Scientist: The target is the type II secretion system pilot lipoprotein GspS-beta, from an unclassified Vibrio: MTSLTRYTLLSLIAVFLFGCSGNTDKQRQIEAIAQHRATTLSNSLPIEHGPLTIMQAKAVGNSVQLMMIYNGEAASSAQQLLEGSIRYYCNNSEVKANLVHGVIYNIKLRSPRGKLLAERVITENSCAKKAE

The starting antibody Fv, numbered sequentially along each chain, is: VH: QVQLVQSGAEVKKPGASVKVSCKGSGYTFTEYNIHWVRQAPGQRLEWIGEIDTFSREAKYNQKFKGRVTLTVDISASTAYMELSSLRSEDTAVYYCARQPIWLPFMDLDIWGQGTLVTVSS VL: DVVMTQSPLSLPVTPGEPASISCRSSQSLFNDLGYNALNWYLQKPGQSPQLLIYGASYRASGVPDRFSGSGSGTDFTLKISRVEAEDVGVYYCMQSVQTPYTFGQGTKVEIK

Colleague: Every structure and binding effect here is a computed prediction, not a measurement.

Scientist: The first trial is VH P100I, in CDR-H3. Is it affinity-enhancing, affinity-reducing or neutral?

Colleague: Affinity-enhancing, by prediction, so it becomes the current lead. The proline rests against target H49, with a backbone hydrogen bond to target Y88, whereas isoleucine only grazes H49. Nearby, VH P104 and F105 gain backbone hydrogen bonds to target H49, though other loop contacts go. Removing the rigid proline may let the loop resettle; the new side chain's contacts alone don't explain the gain.

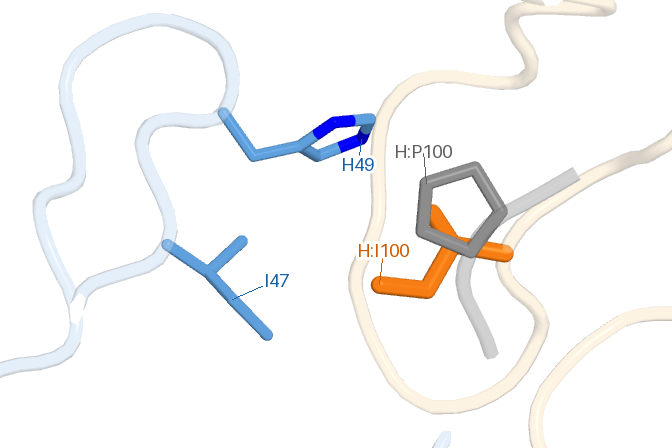
VH P100I beside target I47 and H49, with the old side chain gray, the new one orange and target residues blue. These views use one predicted model apiece and draw its polar contacts as dashes; some don't hold up in repeat predictions, and the text doesn't count them.

Scientist: Does VH W102R, in the same loop, lose affinity?

Colleague: Yes, a large loss is predicted. Tryptophan lies against target L41, I54 and Y89, while the arginine variant cannot be placed reliably. Presumably this hydrophobic patch tolerates a charge poorly.

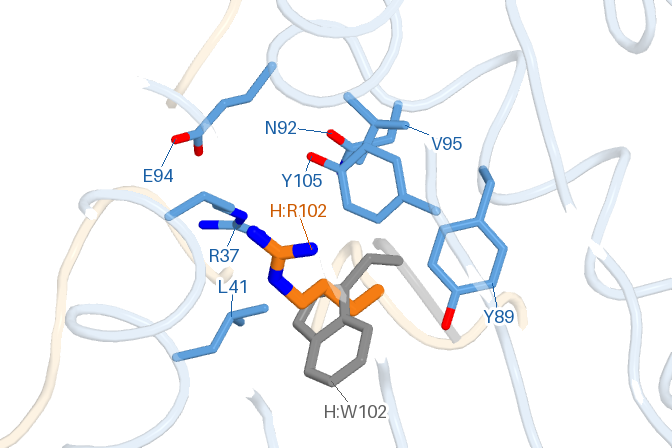
VH W102R laid onto the earlier design's pose, near target R37, L41, Y89 and E94.

Scientist: VH W102F would impair recognition. True?

Colleague: True, predicted recognition is weaker, so tryptophan stays. Phenylalanine keeps target L41 and makes a backbone hydrogen bond to Y89, but gives up the packing against I54 and Y89. The smaller ring seems to cover the patch less well.

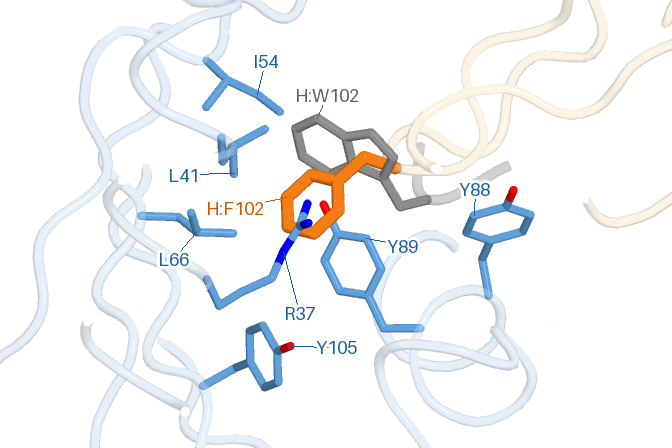
VH W102F among target L41, I54, L66 and Y89.

Scientist: How would you classify VH D107N, also in CDR-H3?

Colleague: As affinity-reducing in the model. Aspartate sits against target H49, and asparagine keeps that contact and even adds a hydrogen bond, so the local picture doesn't explain the loss. The cost may lie elsewhere: VH W102 loses target I54, and VH E31 comes close to the similarly charged target E94.

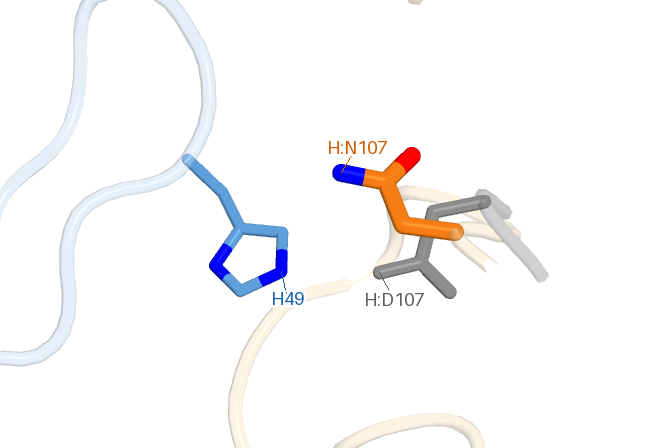
VH D107N next to target H49.

Scientist: Does VH W102M lose affinity?

Colleague: No, it gains predicted affinity and becomes the current lead. Methionine keeps target L41 and Y89, trades I54 for V95, and adds a backbone hydrogen bond to Y89. Given the phenylalanine and arginine results, I infer that a flexible nonpolar chain fits here better than a rigid ring or a charge.

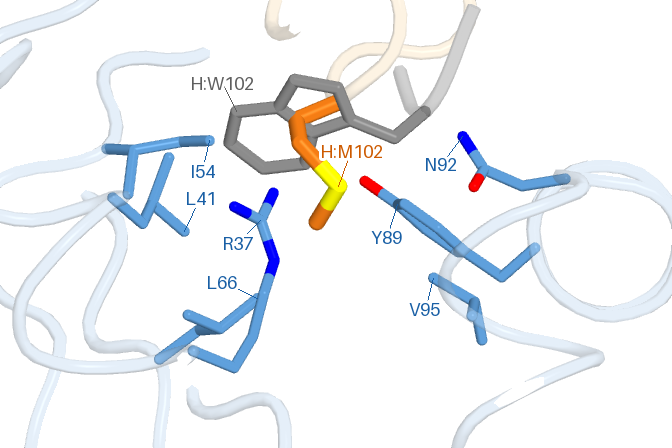
VH W102M among target L41, I54, Y89 and V95.

Scientist: Suppose I say VH I101R+P104I would impair recognition. Is that true?

Colleague: Not true; recognition is predicted to improve, and both mutations carry forward. Arginine retains the backbone hydrogen bonds to target Y88 and N92 and adds a salt bridge to E94. At VH 104, isoleucine touches target S85 and Y88 as proline does, but not L52. Neighboring VH M102 and L103 also shed some packing. The charge pairing is a plausible benefit, but neither mutation is tried alone, so neither can take the credit.

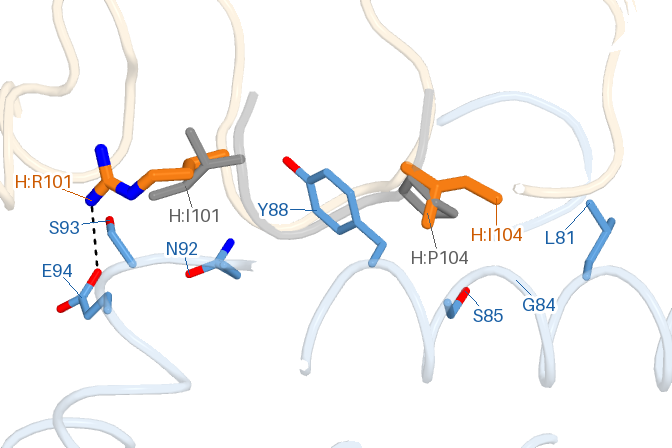
VH I101R+P104I with target S85, Y88, N92 and E94.

Scientist: In CDR-H2, is VH D52L enhancing, reducing or neutral?

Colleague: Strongly affinity-reducing, as computed. Aspartate hydrogen-bonds to target S93, which a leucine side chain cannot do. That may be the cause, although the variant has no dependable bound structure to inspect.

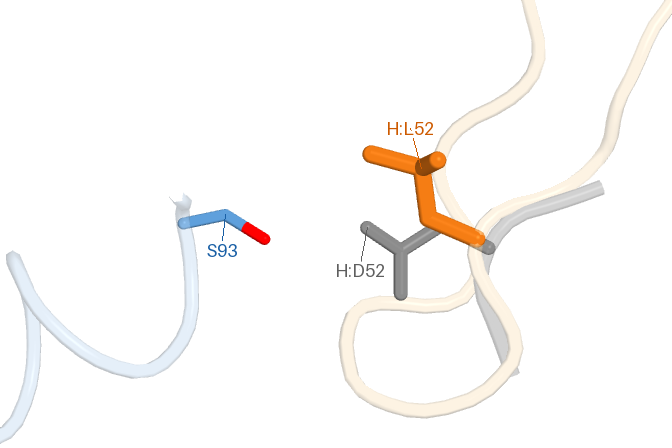
VH D52L next to target S93.

Scientist: Back in CDR-H3, does VH L103Y cost affinity?

Colleague: Yes, predicted affinity falls sharply. Leucine nestles against target I47, H49 and I54. Tyrosine keeps those, reaches T53 and adds hydrogen bonds, including to the target backbone at I47, L52 and I54. Meanwhile, VH F105 loses its packing against target H49. The bulky, polar-tipped ring may crowd the site, but the contacts don't account for so large a drop.

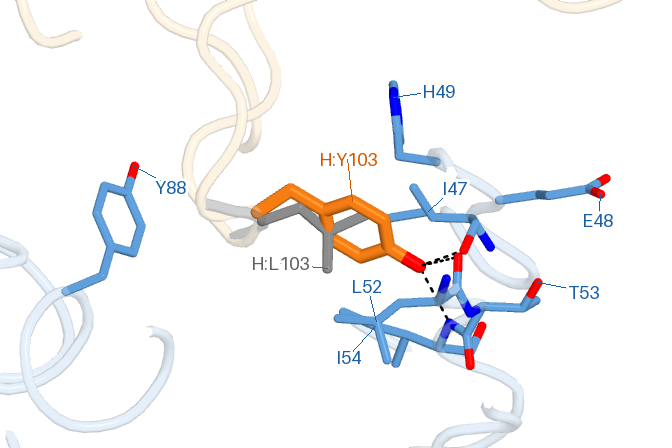
VH L103Y among target I47, H49, L52, T53 and I54.

Scientist: VH F105P would impair recognition. True or false?

Colleague: True, and the predicted damage is severe. Phenylalanine lies against target H49 and P51, while proline makes no lasting contact. VH I100, M102 and L103 lose packing too, despite a new salt bridge between VL D32 and target R87. Proline probably both removes a useful surface and distorts the loop.

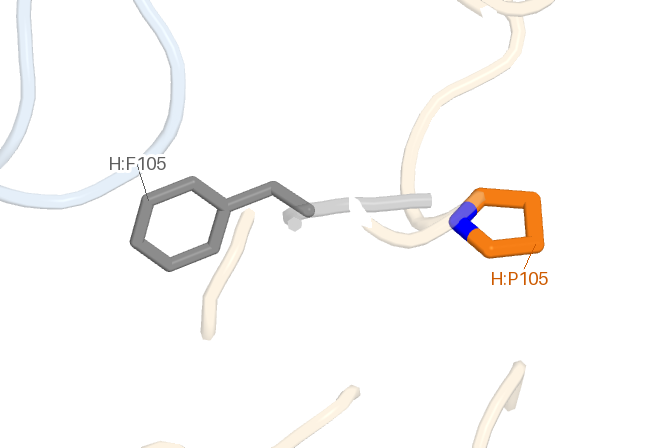
VH F105P with the old binder laid onto the new pose and no target residue close enough to draw.

Scientist: Classify the combination VH M102W+VL L33Y.

Colleague: Affinity-reducing, by prediction, so the current lead stands. Tryptophan keeps methionine's contacts with target L41 and Y89 and adds R37, E94 and V95. In CDR-L1, tyrosine meets target G84, R87 and Y88, just as leucine does. The broader contact doesn't explain the loss, and this trial alone cannot assign it to either mutation.

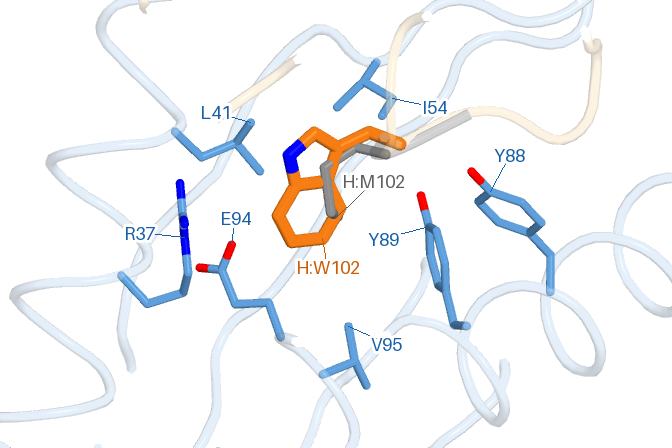
VH M102W among target R37, L41, Y89, E94 and V95.

Scientist: Does VL L33Y lose affinity on its own?

Colleague: No, predicted affinity is about the same, and the current lead keeps leucine. Either side chain rests on the target helix at G84, R87 and Y88. That points to VH M102W as the likely liability in the pair, consistent with the earlier preference for methionine.

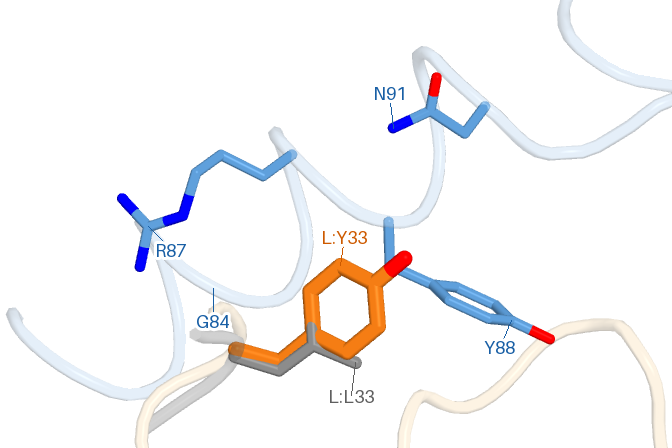
VL L33Y beside target G84, R87, Y88 and N91.

Scientist: Is it true that VH L103I would impair recognition?

Colleague: No, modelled recognition improves, making this the current lead. Isoleucine keeps target I47 and H49 and touches L52 in place of I54. It matches leucine in size but branches nearer the backbone. Together with the tyrosine result, this suggests that these target strands prefer a compact aliphatic group and are sensitive to its shape.

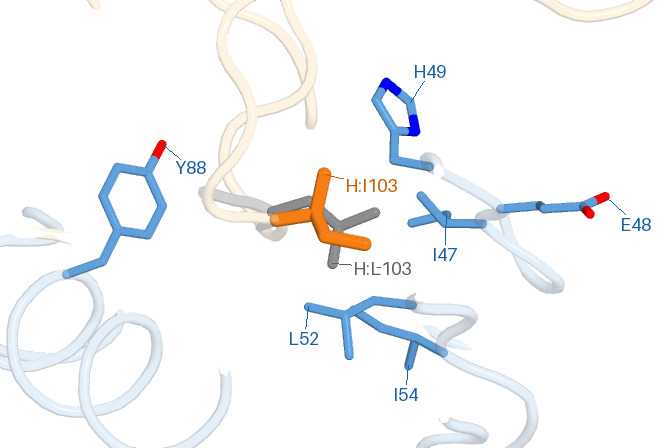
VH L103I among target I47, H49, L52 and I54.

Scientist: Where does VL G34N, in CDR-L1, fall: enhancing, reducing or neutral?

Colleague: Neutral in the predictions, so it isn't carried forward. Glycine only brushes target Q80, whereas asparagine settles against it and hydrogen-bonds to its backbone. The new bond may merely repay the cost of taking those polar groups away from water.

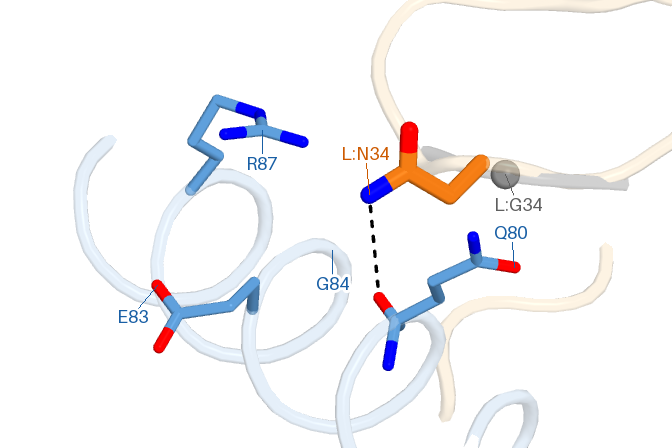
VL G34N near target Q80, E83, G84 and R87.

Scientist: Does VH I100T lose affinity?

Colleague: Yes, the expected loss is large. In the current lead, this isoleucine sits against target I47 and H49. With threonine, the antibody's placement is uncertain. A smaller, more polar side chain probably cannot supply the nonpolar contact that isoleucine, or even proline, offers.

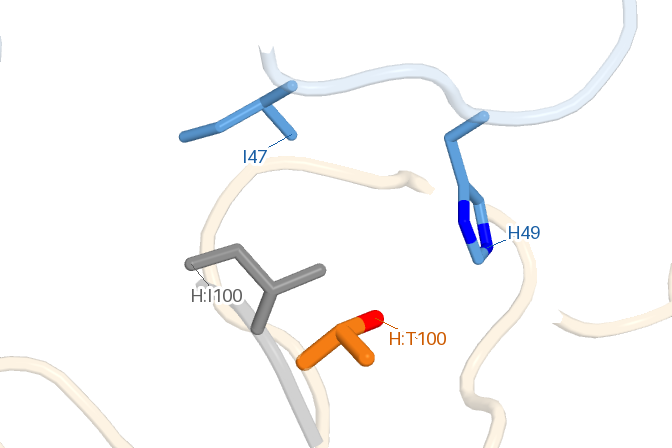
VH I100T beside target I47 and H49.

Scientist: VH F54L, in CDR-H2, would impair recognition. True?

Colleague: True, predicted recognition is far weaker. Phenylalanine spans target S93, E94 and A97, while leucine reaches only E94. VH R101 also loses its backbone hydrogen bond to target N92. The broad ring seems to cover this helix and may help steady CDR-H3 beside it.

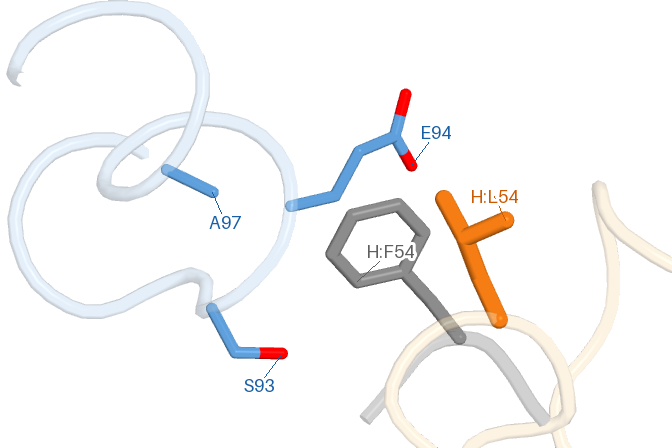
VH F54L against target S93, E94 and A97.

Scientist: Which design is best overall?

Colleague: The one carrying VH P100I+I101R+W102M+L103I+P104I, with VL unchanged. It is predicted to bind far better than the start, and its interface is modelled with confidence. Its sequence is: VH: QVQLVQSGAEVKKPGASVKVSCKGSGYTFTEYNIHWVRQAPGQRLEWIGEIDTFSREAKYNQKFKGRVTLTVDISASTAYMELSSLRSEDTAVYYCARQIRMIIFMDLDIWGQGTLVTVSS VL: DVVMTQSPLSLPVTPGEPASISCRSSQSLFNDLGYNALNWYLQKPGQSPQLLIYGASYRASGVPDRFSGSGSGTDFTLKISRVEAEDVGVYYCMQSVQTPYTFGQGTKVEIK

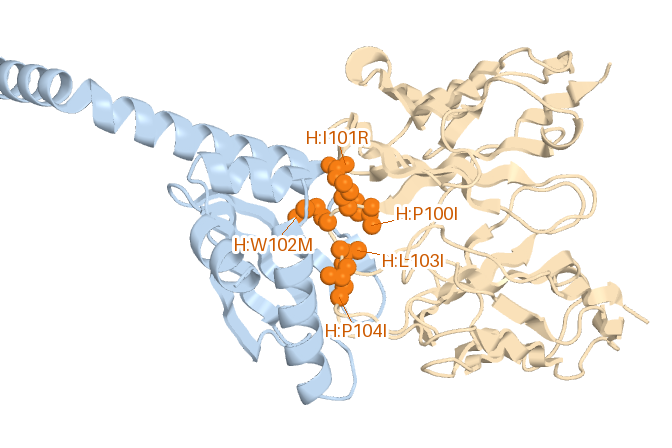
The whole final complex, with the target pale blue, the binder pale orange and side chains that differ from the start as orange spheres.

Scientist: So what does this target want from a binder?

Colleague: The predictions favor a largely hydrophobic CDR-H3. On the target's strand side, that means aliphatic VH I100 and I103 against target I47 and H49, and aromatic VH F105 against target H49 and P51. Toward the helices, they favor flexible, nonpolar VH M102 against target L41 and Y89. VH R101 and I104 are favored as a pair, forming a salt bridge to target E94 and lying against target S85 and Y88.

Around that core, they favor keeping VH D52 for its hydrogen bond to target S93, the VH F54 ring on the same helix, and acidic VH D107 beside target H49. VL 33 and 34 tolerate the mutations tried without benefiting. VH T28 and E31 and VL D32, Y54 and Y58 also contact the target, but their preferences are untested.

The predictions argue against arginine or a ring at VH 102, tyrosine at VH 103, threonine at VH 100, proline at VH 105, asparagine at VH 107, and leucine at VH 52 or 54. Extra contacts or hydrogen bonds alone are a poor guide here, since several variants add them with no gain in predicted affinity.